# A nanobody at the strand of a Thermoactinomycetaceae regulator

The binder covers a β-strand of the target, the end of a nearby helix and the loops around them. The target is a predicted transcriptional regulator from Thermoactinomycetaceae with HTH and PUA-like domains, possibly shown here only in part. The binder is a 124-residue nanobody. None of these designs was made or assayed, so all structures and effects on binding are predictions.

Target: MQNEQLSLGIETKPHSSETFIVLSLKEKYFEQMLDGYKRYEYRRKFINRPVTAFIYLVSPVKSVTGIVKLGKPIIGSAHEIAQICENEEPGTGAYEATLKYLEGLEKGFAIPVLSVEKIDPVSLQELRDRFKFVAPQSYMIIDNKPELLTFLQSRRKNV

Starting nanobody: QVQLVESVGGLVQPGDSLRLSCAASGPTSSVKSMAWFRQVPGKEREFVSHINKRGRAIYADSVEGRFTISRDSAKRTVYLQMNTLAPEDTAAYYCAADLKERYINRGSSYYDSWGQGTLVTVSS

Predicted starting complex, target first:
């Protein structure tokens, strides 16, 4: 049974209940996202739906510098996720490195990188001063922090 | 509103080449990047290629090495050169424009304007 209302709305706009996160990332991986080489982010644990991620670059940068739209994760065994990583970077040892990274887990996450923007940077110190911000070890959902979310959104270069 | 019009596609044989163009009109200075997507009936639109404001091109794995995206110097027309075509390349091809400045955009839901689509058929 087809739903005719869904055929018009598919793939044109995000759903109204968008999830926002702050994602901690090393600068080199963000640079790879910016140049288009990095098509997946790999995590041991992640939220199982599309998200908009404000990218916090860890030491030494210690700033939120970008926005990345992440797709619904591919969830699989360590071997399945390692294969995705190997296909992305053939011949680099990616398969074995990813197996090691996911060691001991029943499942891992390969998260598609859909779009990448830079924003006007916001330092960790400013975030601490304004919002008592604590940088996450991996990521944190910020849907329930509307003042922080509004502030980070205001840093977008949409003009 | 930015309007996009694709060239006529075609019916070709495996191994052939075909070049698509997409002309933008209206407030074209607001267009930051352009892309090609394709769709087989009953399936979701599939990302093919994207070229950003600075001329950097990216491609889906299935077409990399065979397809090339480019823009003219006035940045009002985007092209897709499709070489070594195979039956799996048969689809309706759509041009898309993004009015936001993004370095990368693979997500169909993040494009502001779309062409009407043009059919490319590669006989089996």
């Amino acid at each position: 049974m087809q739903n005719e209302q869904l055929s018009l709305g598919i793939e044109t706009k995000p759903h109204s209940s968008e999830t926002f996160i702050v994602l901690s990332l090393k600068e080199k991986y963000f640079e790879q996202m910016l140049d288009g080489y990095k098509r997946y982010e790999y995590r041991r644990k992640f939220i199982n739906r599309p998200v908009t991620a404000f990218i916090y670059l860890v030491s030494p940068v210690k700033s939120v510098t970008g926005i990345v739209k992440l797709g619904k994760p591919i969830i699989g065994s360590a071997h399945e996720i390692a294969q995705i990583c190997e296909n992305e970077e053939p011949g680099t040892g990616a398969y074995e490195a990813t197996l090691k990274y996911l060691e001991g887990l029943e499942k891992g996450f390969a998260i598609p990188v859909l779009s990448v923007e830079k924003i006007d940077p916001v330092s960790l110190q400013e975030l601490r001063d304004r919002f008592k911000f604590v940088a996450p070890q991996s990521y944190m959902i910020i849907d329930n922090k509307p003042e922080l979310l509004t502030f980070l959104q205001s840093r977008r270069k949409n003009v | 509103q930015v309007q996009l019009v694709e060239s006529v596609g075609g019916l070709v044989q495996p191994g052939d080449s075909l070049r698509l163009s997409c002309a933008a009109s209206g407030p074209t200075s607001s267009v930051k990047s352009m892309a090609w997507f394709r769709q087989v009936p009953g399936k979701e639109r599939e990302f093919v290629s994207h070229i950003n404001k600075r001329g950097r091109a990216i491609y889906a794995d299935s077409v990399e090495g065979r397809f090339t995206i480019s823009r003219d110097s006035a940045k009002r027309t985007v092209y897709l050169q499709m070489n070594t075509l195979a039956p799996e390349d048969t689809a309706a091809y759509y041009c898309a424009a993004d009015l936001k400045e993004r370095y990368i955009n693979r997500g169909s839901s993040y494009y502001d304007s779309w062409g009407q689509g043009t059919l490319v058929t590669v006989s089996s």

Numbering is sequential along each chain, without an antibody scheme. Changes are always in the binder, and target residues are identified as such.

Initially, the binder's CDR3 loop lies along the strand, making backbone hydrogen bonds from Y103 and I104 to target V116 and from R106 to target L114. Framework residue D61 forms a salt bridge with target R39. Each round modifies the baseline, the best design so far.

## Round 1

Changing Y to K at position 103 and N to Y at position 105, both in CDR3, ranks far worse. In the baseline, Y103 rests against target L34 and K118, and N105 against target S115. The variant cannot be placed reliably. Lysine near target K118 may be repelled, or tyrosine may crowd the strand.

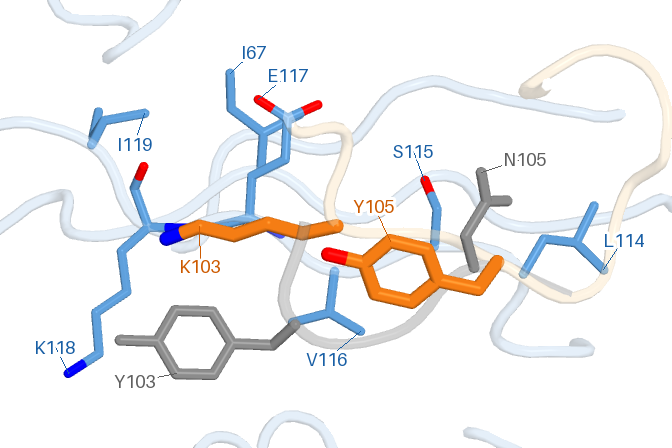
Y to K at 103 and N to Y at 105, overlaid on the baseline pose near target L114 to I119, with old side chains gray, new ones orange and target residues blue. Dashes in these pictures mark polar contacts in a single prediction; the text counts only contacts that most of the models share.

## Round 2

R to K at position 56 in CDR2, with Y to R at position 110 in CDR3, is far inferior by the score. R56 hydrogen-bonds to the backbone of target D35, while Y110 lies against target K69 and L114. No dependable binding geometry emerges. Shorter reach at 56 or a positive charge beside target K69 could be responsible.

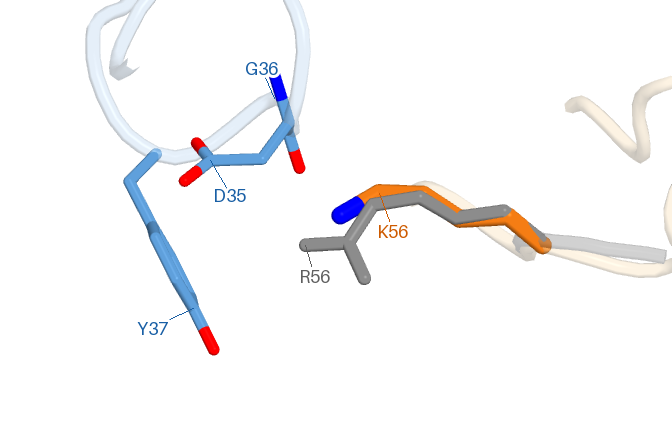
R to K at 56, overlaid on the baseline pose by target D35, G36 and Y37.

## Round 3

With K to E at position 100 in CDR3, the design ranks far worse. Both side chains only graze target N158, and R56 gains contact with target Y37. The contacts do not explain the drop, though an acid may be unwelcome near target E117.

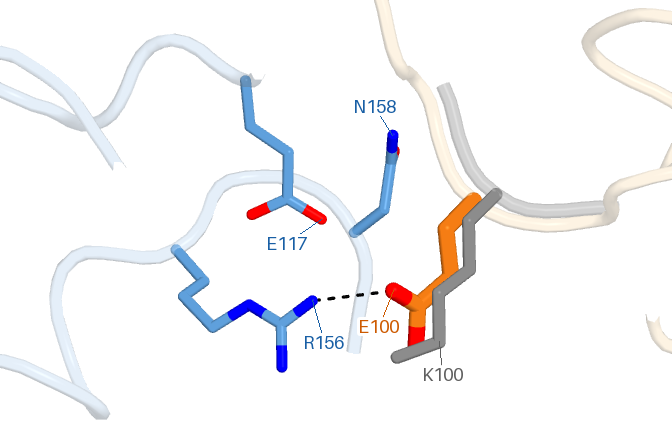
K to E at 100, with target E117, R156 and N158.

## Round 4

I to V at position 58 in CDR2 and R to N at position 102 in CDR3 together rank far worse, leaving the pose uncertain. I58 only brushes target G36, whereas R102 forms a salt bridge with target E117. Neutral asparagine cannot supply that charge, making it the likelier cause.

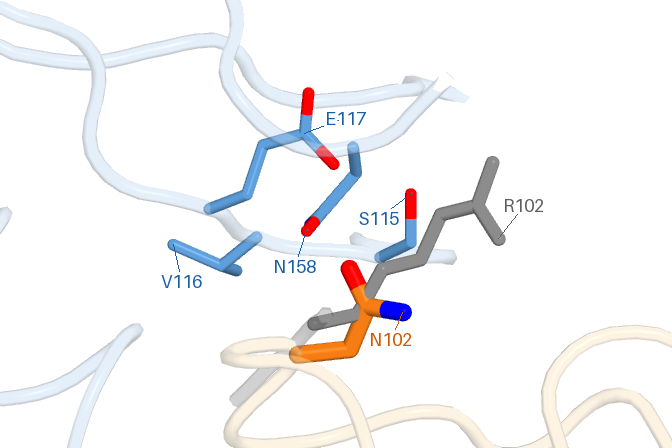
R to N at 102, with target S115, V116, E117 and N158.

## Round 5

The pairing of R to G at position 106 with Y to L at position 110 is far inferior by the score. R106 hydrogen-bonds to the backbone of target G36 and V113 and leans on target R39 and L114. Glycine removes that side chain and may loosen the loop, while leucine replaces the ring beside target K69. The variant has no credible placement, and either change could be why.

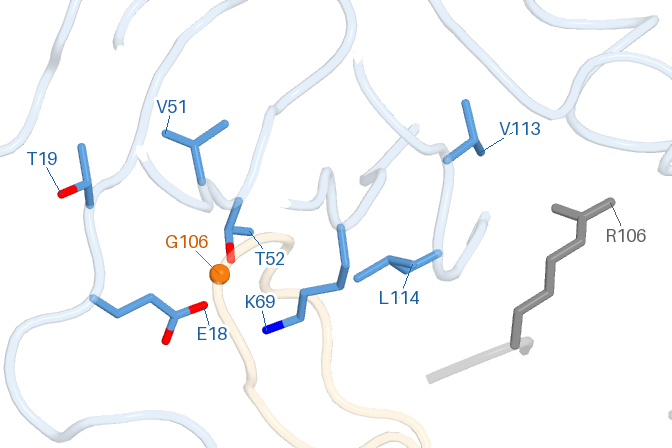
R to G at 106, overlaid on the baseline pose near target K69, V113 and L114.

## Round 6

A far worse ranking follows I to T at position 104 and R to K at position 106. I104 nestles against target G36 and V116, and threonine is smaller and more polar. Lysine keeps the charge of R106 but lacks its branched array of hydrogen-bond donors. The pose becomes unreliable, suggesting that at least one of these features matters.

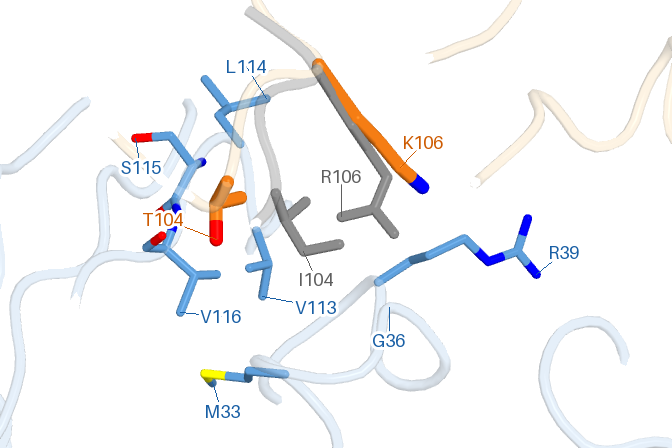
I to T at 104 and R to K at 106, overlaid on the baseline pose near target G36, R39 and V113 to V116.

## Round 7

S to L at position 109 in CDR3 ranks far worse. Serine has no lasting target contact, yet the leucine variant finds no clear pose. Lost contacts cannot explain this; the added bulk may disturb the loop.

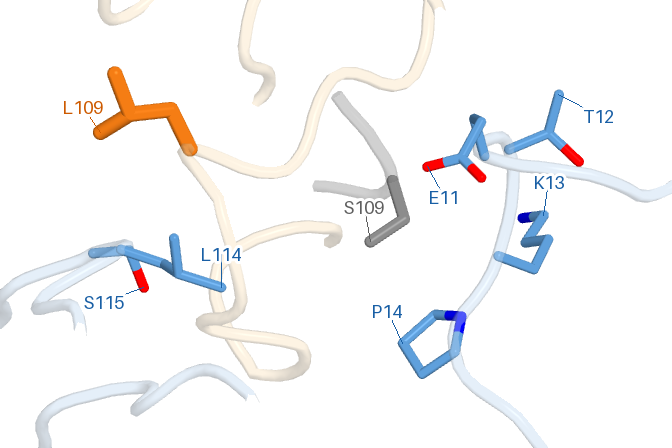
S to L at 109, overlaid on the baseline pose near target E11 to P14.

## Round 8

On its own, R to S at position 102 is far inferior by the score. Serine cannot form the salt bridge to target E117, and the placement becomes doubtful. The bridge apparently outweighs any repulsion between R102 and nearby target R156.

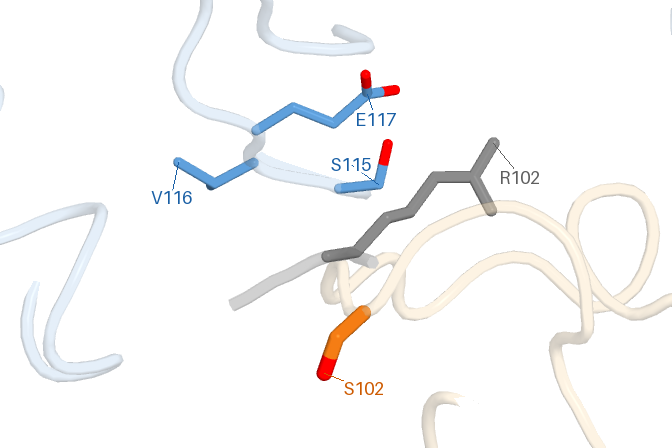
R to S at 102, overlaid on the baseline pose by target S115, V116 and E117.

## Round 9

Changing R to D at position 102 ranks far worse. Aspartate would face target E117 with a like charge, and no convincing complex is predicted. All three replacements here are consistent with a need for a long, positive side chain.

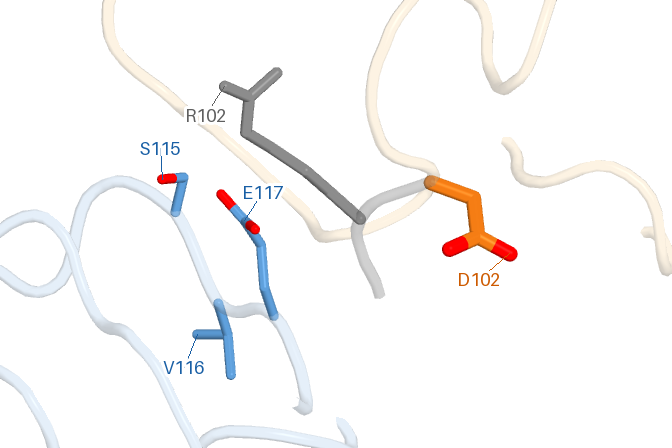
R to D at 102, overlaid on the baseline pose by target S115, V116 and E117.

## Round 10

G to A at position 107 in CDR3, together with S to Y at position 109, ranks worse. Alanine settles against target L114, which glycine only skims, and tyrosine reaches target K13 and P14. The extra contact does not pay, perhaps because bulk at 109 is costly, as round 7 suggests.

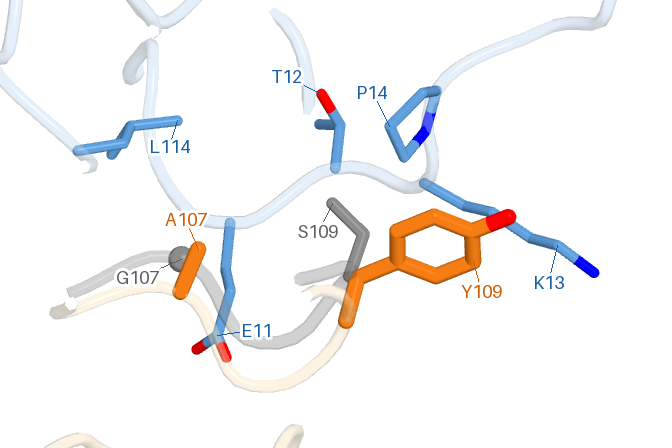
G to A at 107 and S to Y at 109, with target E11 to P14 and L114.

## Round 11

The design with E to Q at position 101 in CDR3 is far inferior by the score. E101 scarcely meets target E117, yet neutralizing it leaves no trustworthy pose. The contacts offer no explanation, although the charge might support the loop's own shape.

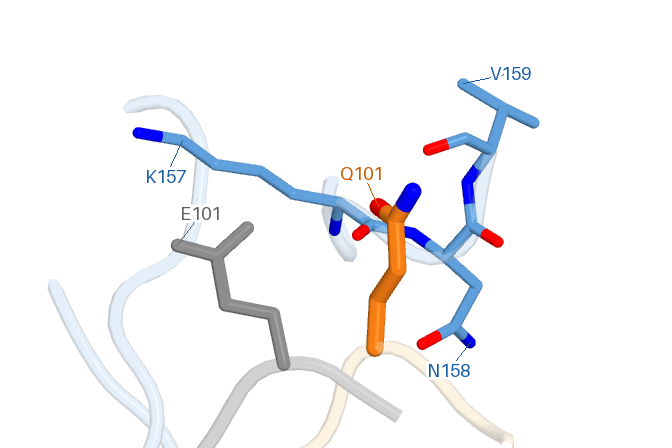
E to Q at 101, overlaid on the baseline pose near target K157, N158 and V159.

## Round 12

G to E at position 107 ranks better and becomes the baseline. Like glycine, glutamate only skims target L114. Y110 trades contact with target L114 for S115, and R106 loses its hydrogen bond to target G36. These shifts do not clearly explain the gain; replacing flexible glycine may steady the loop.

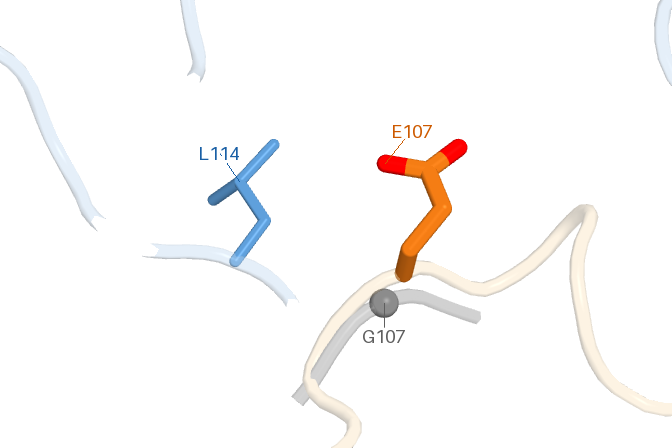
G to E at 107, beside target L114.

## Round 13

K to R at position 100 plus Y to E at position 110 is superior by the score, and both are carried forward. The pose shifts. Where lysine only grazed target N158, R100 lies against target E117, R156 and V159 and hydrogen-bonds to the backbone of target K157, despite the like charge of R156. E110 keeps the contact with target K69, whose charge should suit an acid, and adds a hydrogen bond to target S115. The credit cannot be divided between the changes.

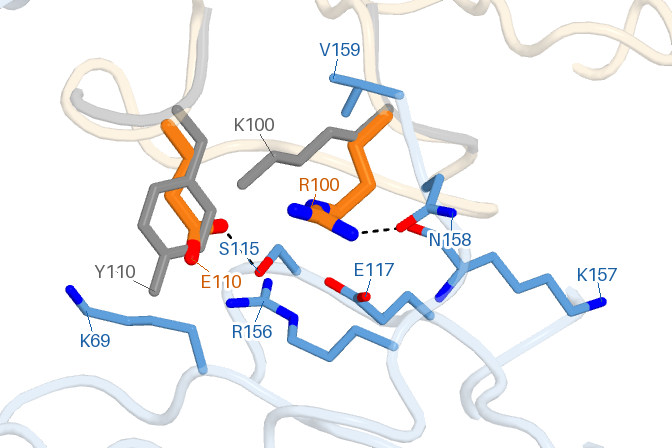
K to R at 100 and Y to E at 110, with target K69, S115, E117 and R156 to V159.

## Round 14

Combining I to D at position 104 with R to N at position 106 ranks far worse, with no reliable placement. Aspartate puts a charge where isoleucine covers target G36 and V116. Asparagine may be too short to reproduce the hydrogen bond from R106 to target V113.

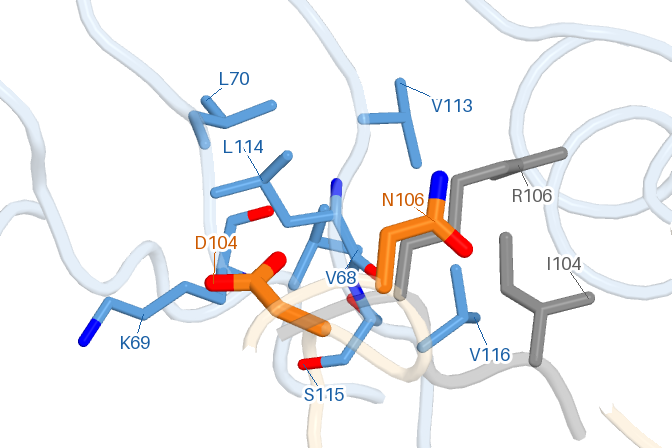
I to D at 104 and R to N at 106, overlaid on the baseline pose near target K69 and V113 to V116.

## Round 15

L to F at position 99 and D to Y at position 112, both in CDR3, prove far inferior by the score. Leucine sits against target V159, but phenylalanine hardly reaches it, and R100 loses contact with target E117. Y112 only brushes target I10, where aspartate had no steady partner. One or both rings may unsettle the loop.

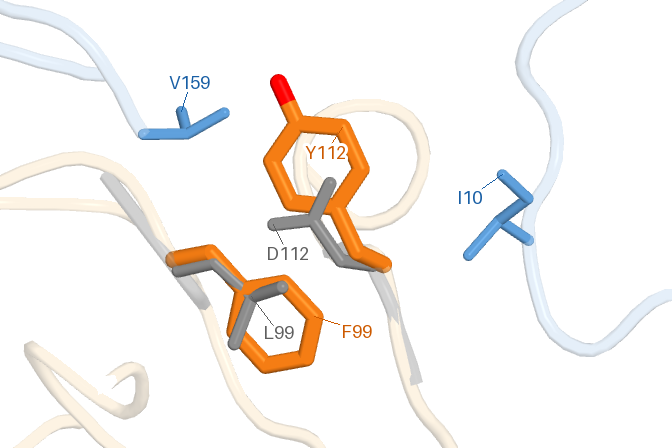
L to F at 99 and D to Y at 112, with target I10 and V159.

## Round 16

With I to Y at position 58 and Y to F at position 111 in CDR3, the design ranks worse. Y58 covers target D35 and G36, more than isoleucine does, and Y59 gains a backbone hydrogen bond to target R39. Neither residue at 111 engages the target steadily. The contacts leave the decline unexplained.

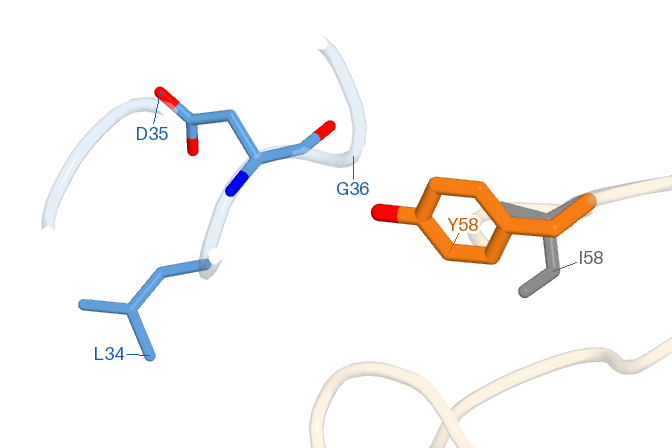
I to Y at 58, with target L34, D35 and G36.

## Round 17

R to L at position 56 alongside R to Y at position 106 ranks far worse, and the pose is unresolved. Leucine cannot donate the side-chain hydrogen bond to target D35, and a rigid ring may fit poorly where R106 reaches target V113 and L114.

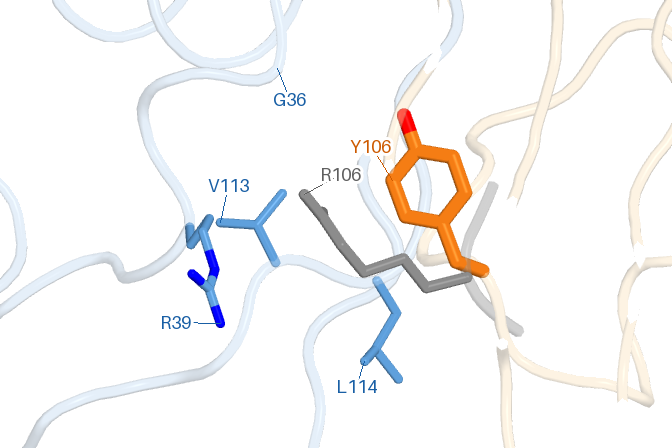
R to Y at 106, overlaid on the baseline pose near target G36, R39, V113 and L114.

## The final design and what the target wants

The best design comes from round 13 and carries K to R at position 100, G to E at position 107 and Y to E at position 110. It ranks far better than the start, and its interface is predicted with confidence.

Final nanobody: QVQLVESVGGLVQPGDSLRLSCAASGPTSSVKSMAWFRQVPGKEREFVSHINKRGRAIYADSVEGRFTISRDSAKRTVYLQMNTLAPEDTAAYYCAADLRERYINRESSEYDSWGQGTLVTVSS

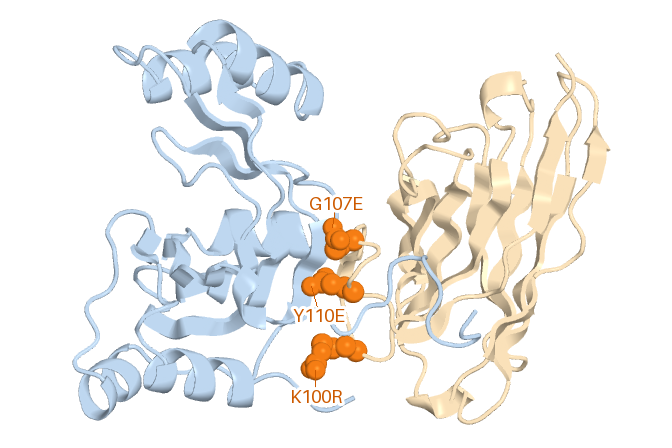
The final complex, with the target pale blue, the binder pale orange and side chains that differ from the start as orange spheres.

The predictions favor a CDR3 whose backbone pairs with target L114 and V116. Along it, they favor arginine at 102 for target E117, an aromatic ring at 103 for target L34 and K118, a hydrophobic side chain at 104 for target V116, and arginine at 106 for target V113 and L114. Support is firmest at 102, since the other three were changed only in pairs.

Around this core, the preferred design has L99 and R100 against the target's C-terminal tail, E107 resting on target L114, and E110 by target K69 and S115. R56 holds the backbone of target D35, while the untested D61 pairs with target R39.

The predictions argue against an acid at 100, short neutral or acidic residues at 102, neutralizing E101, and bulk at 109. Added contact alone does not guarantee better predicted binding, and residues that hardly meet the target can still matter.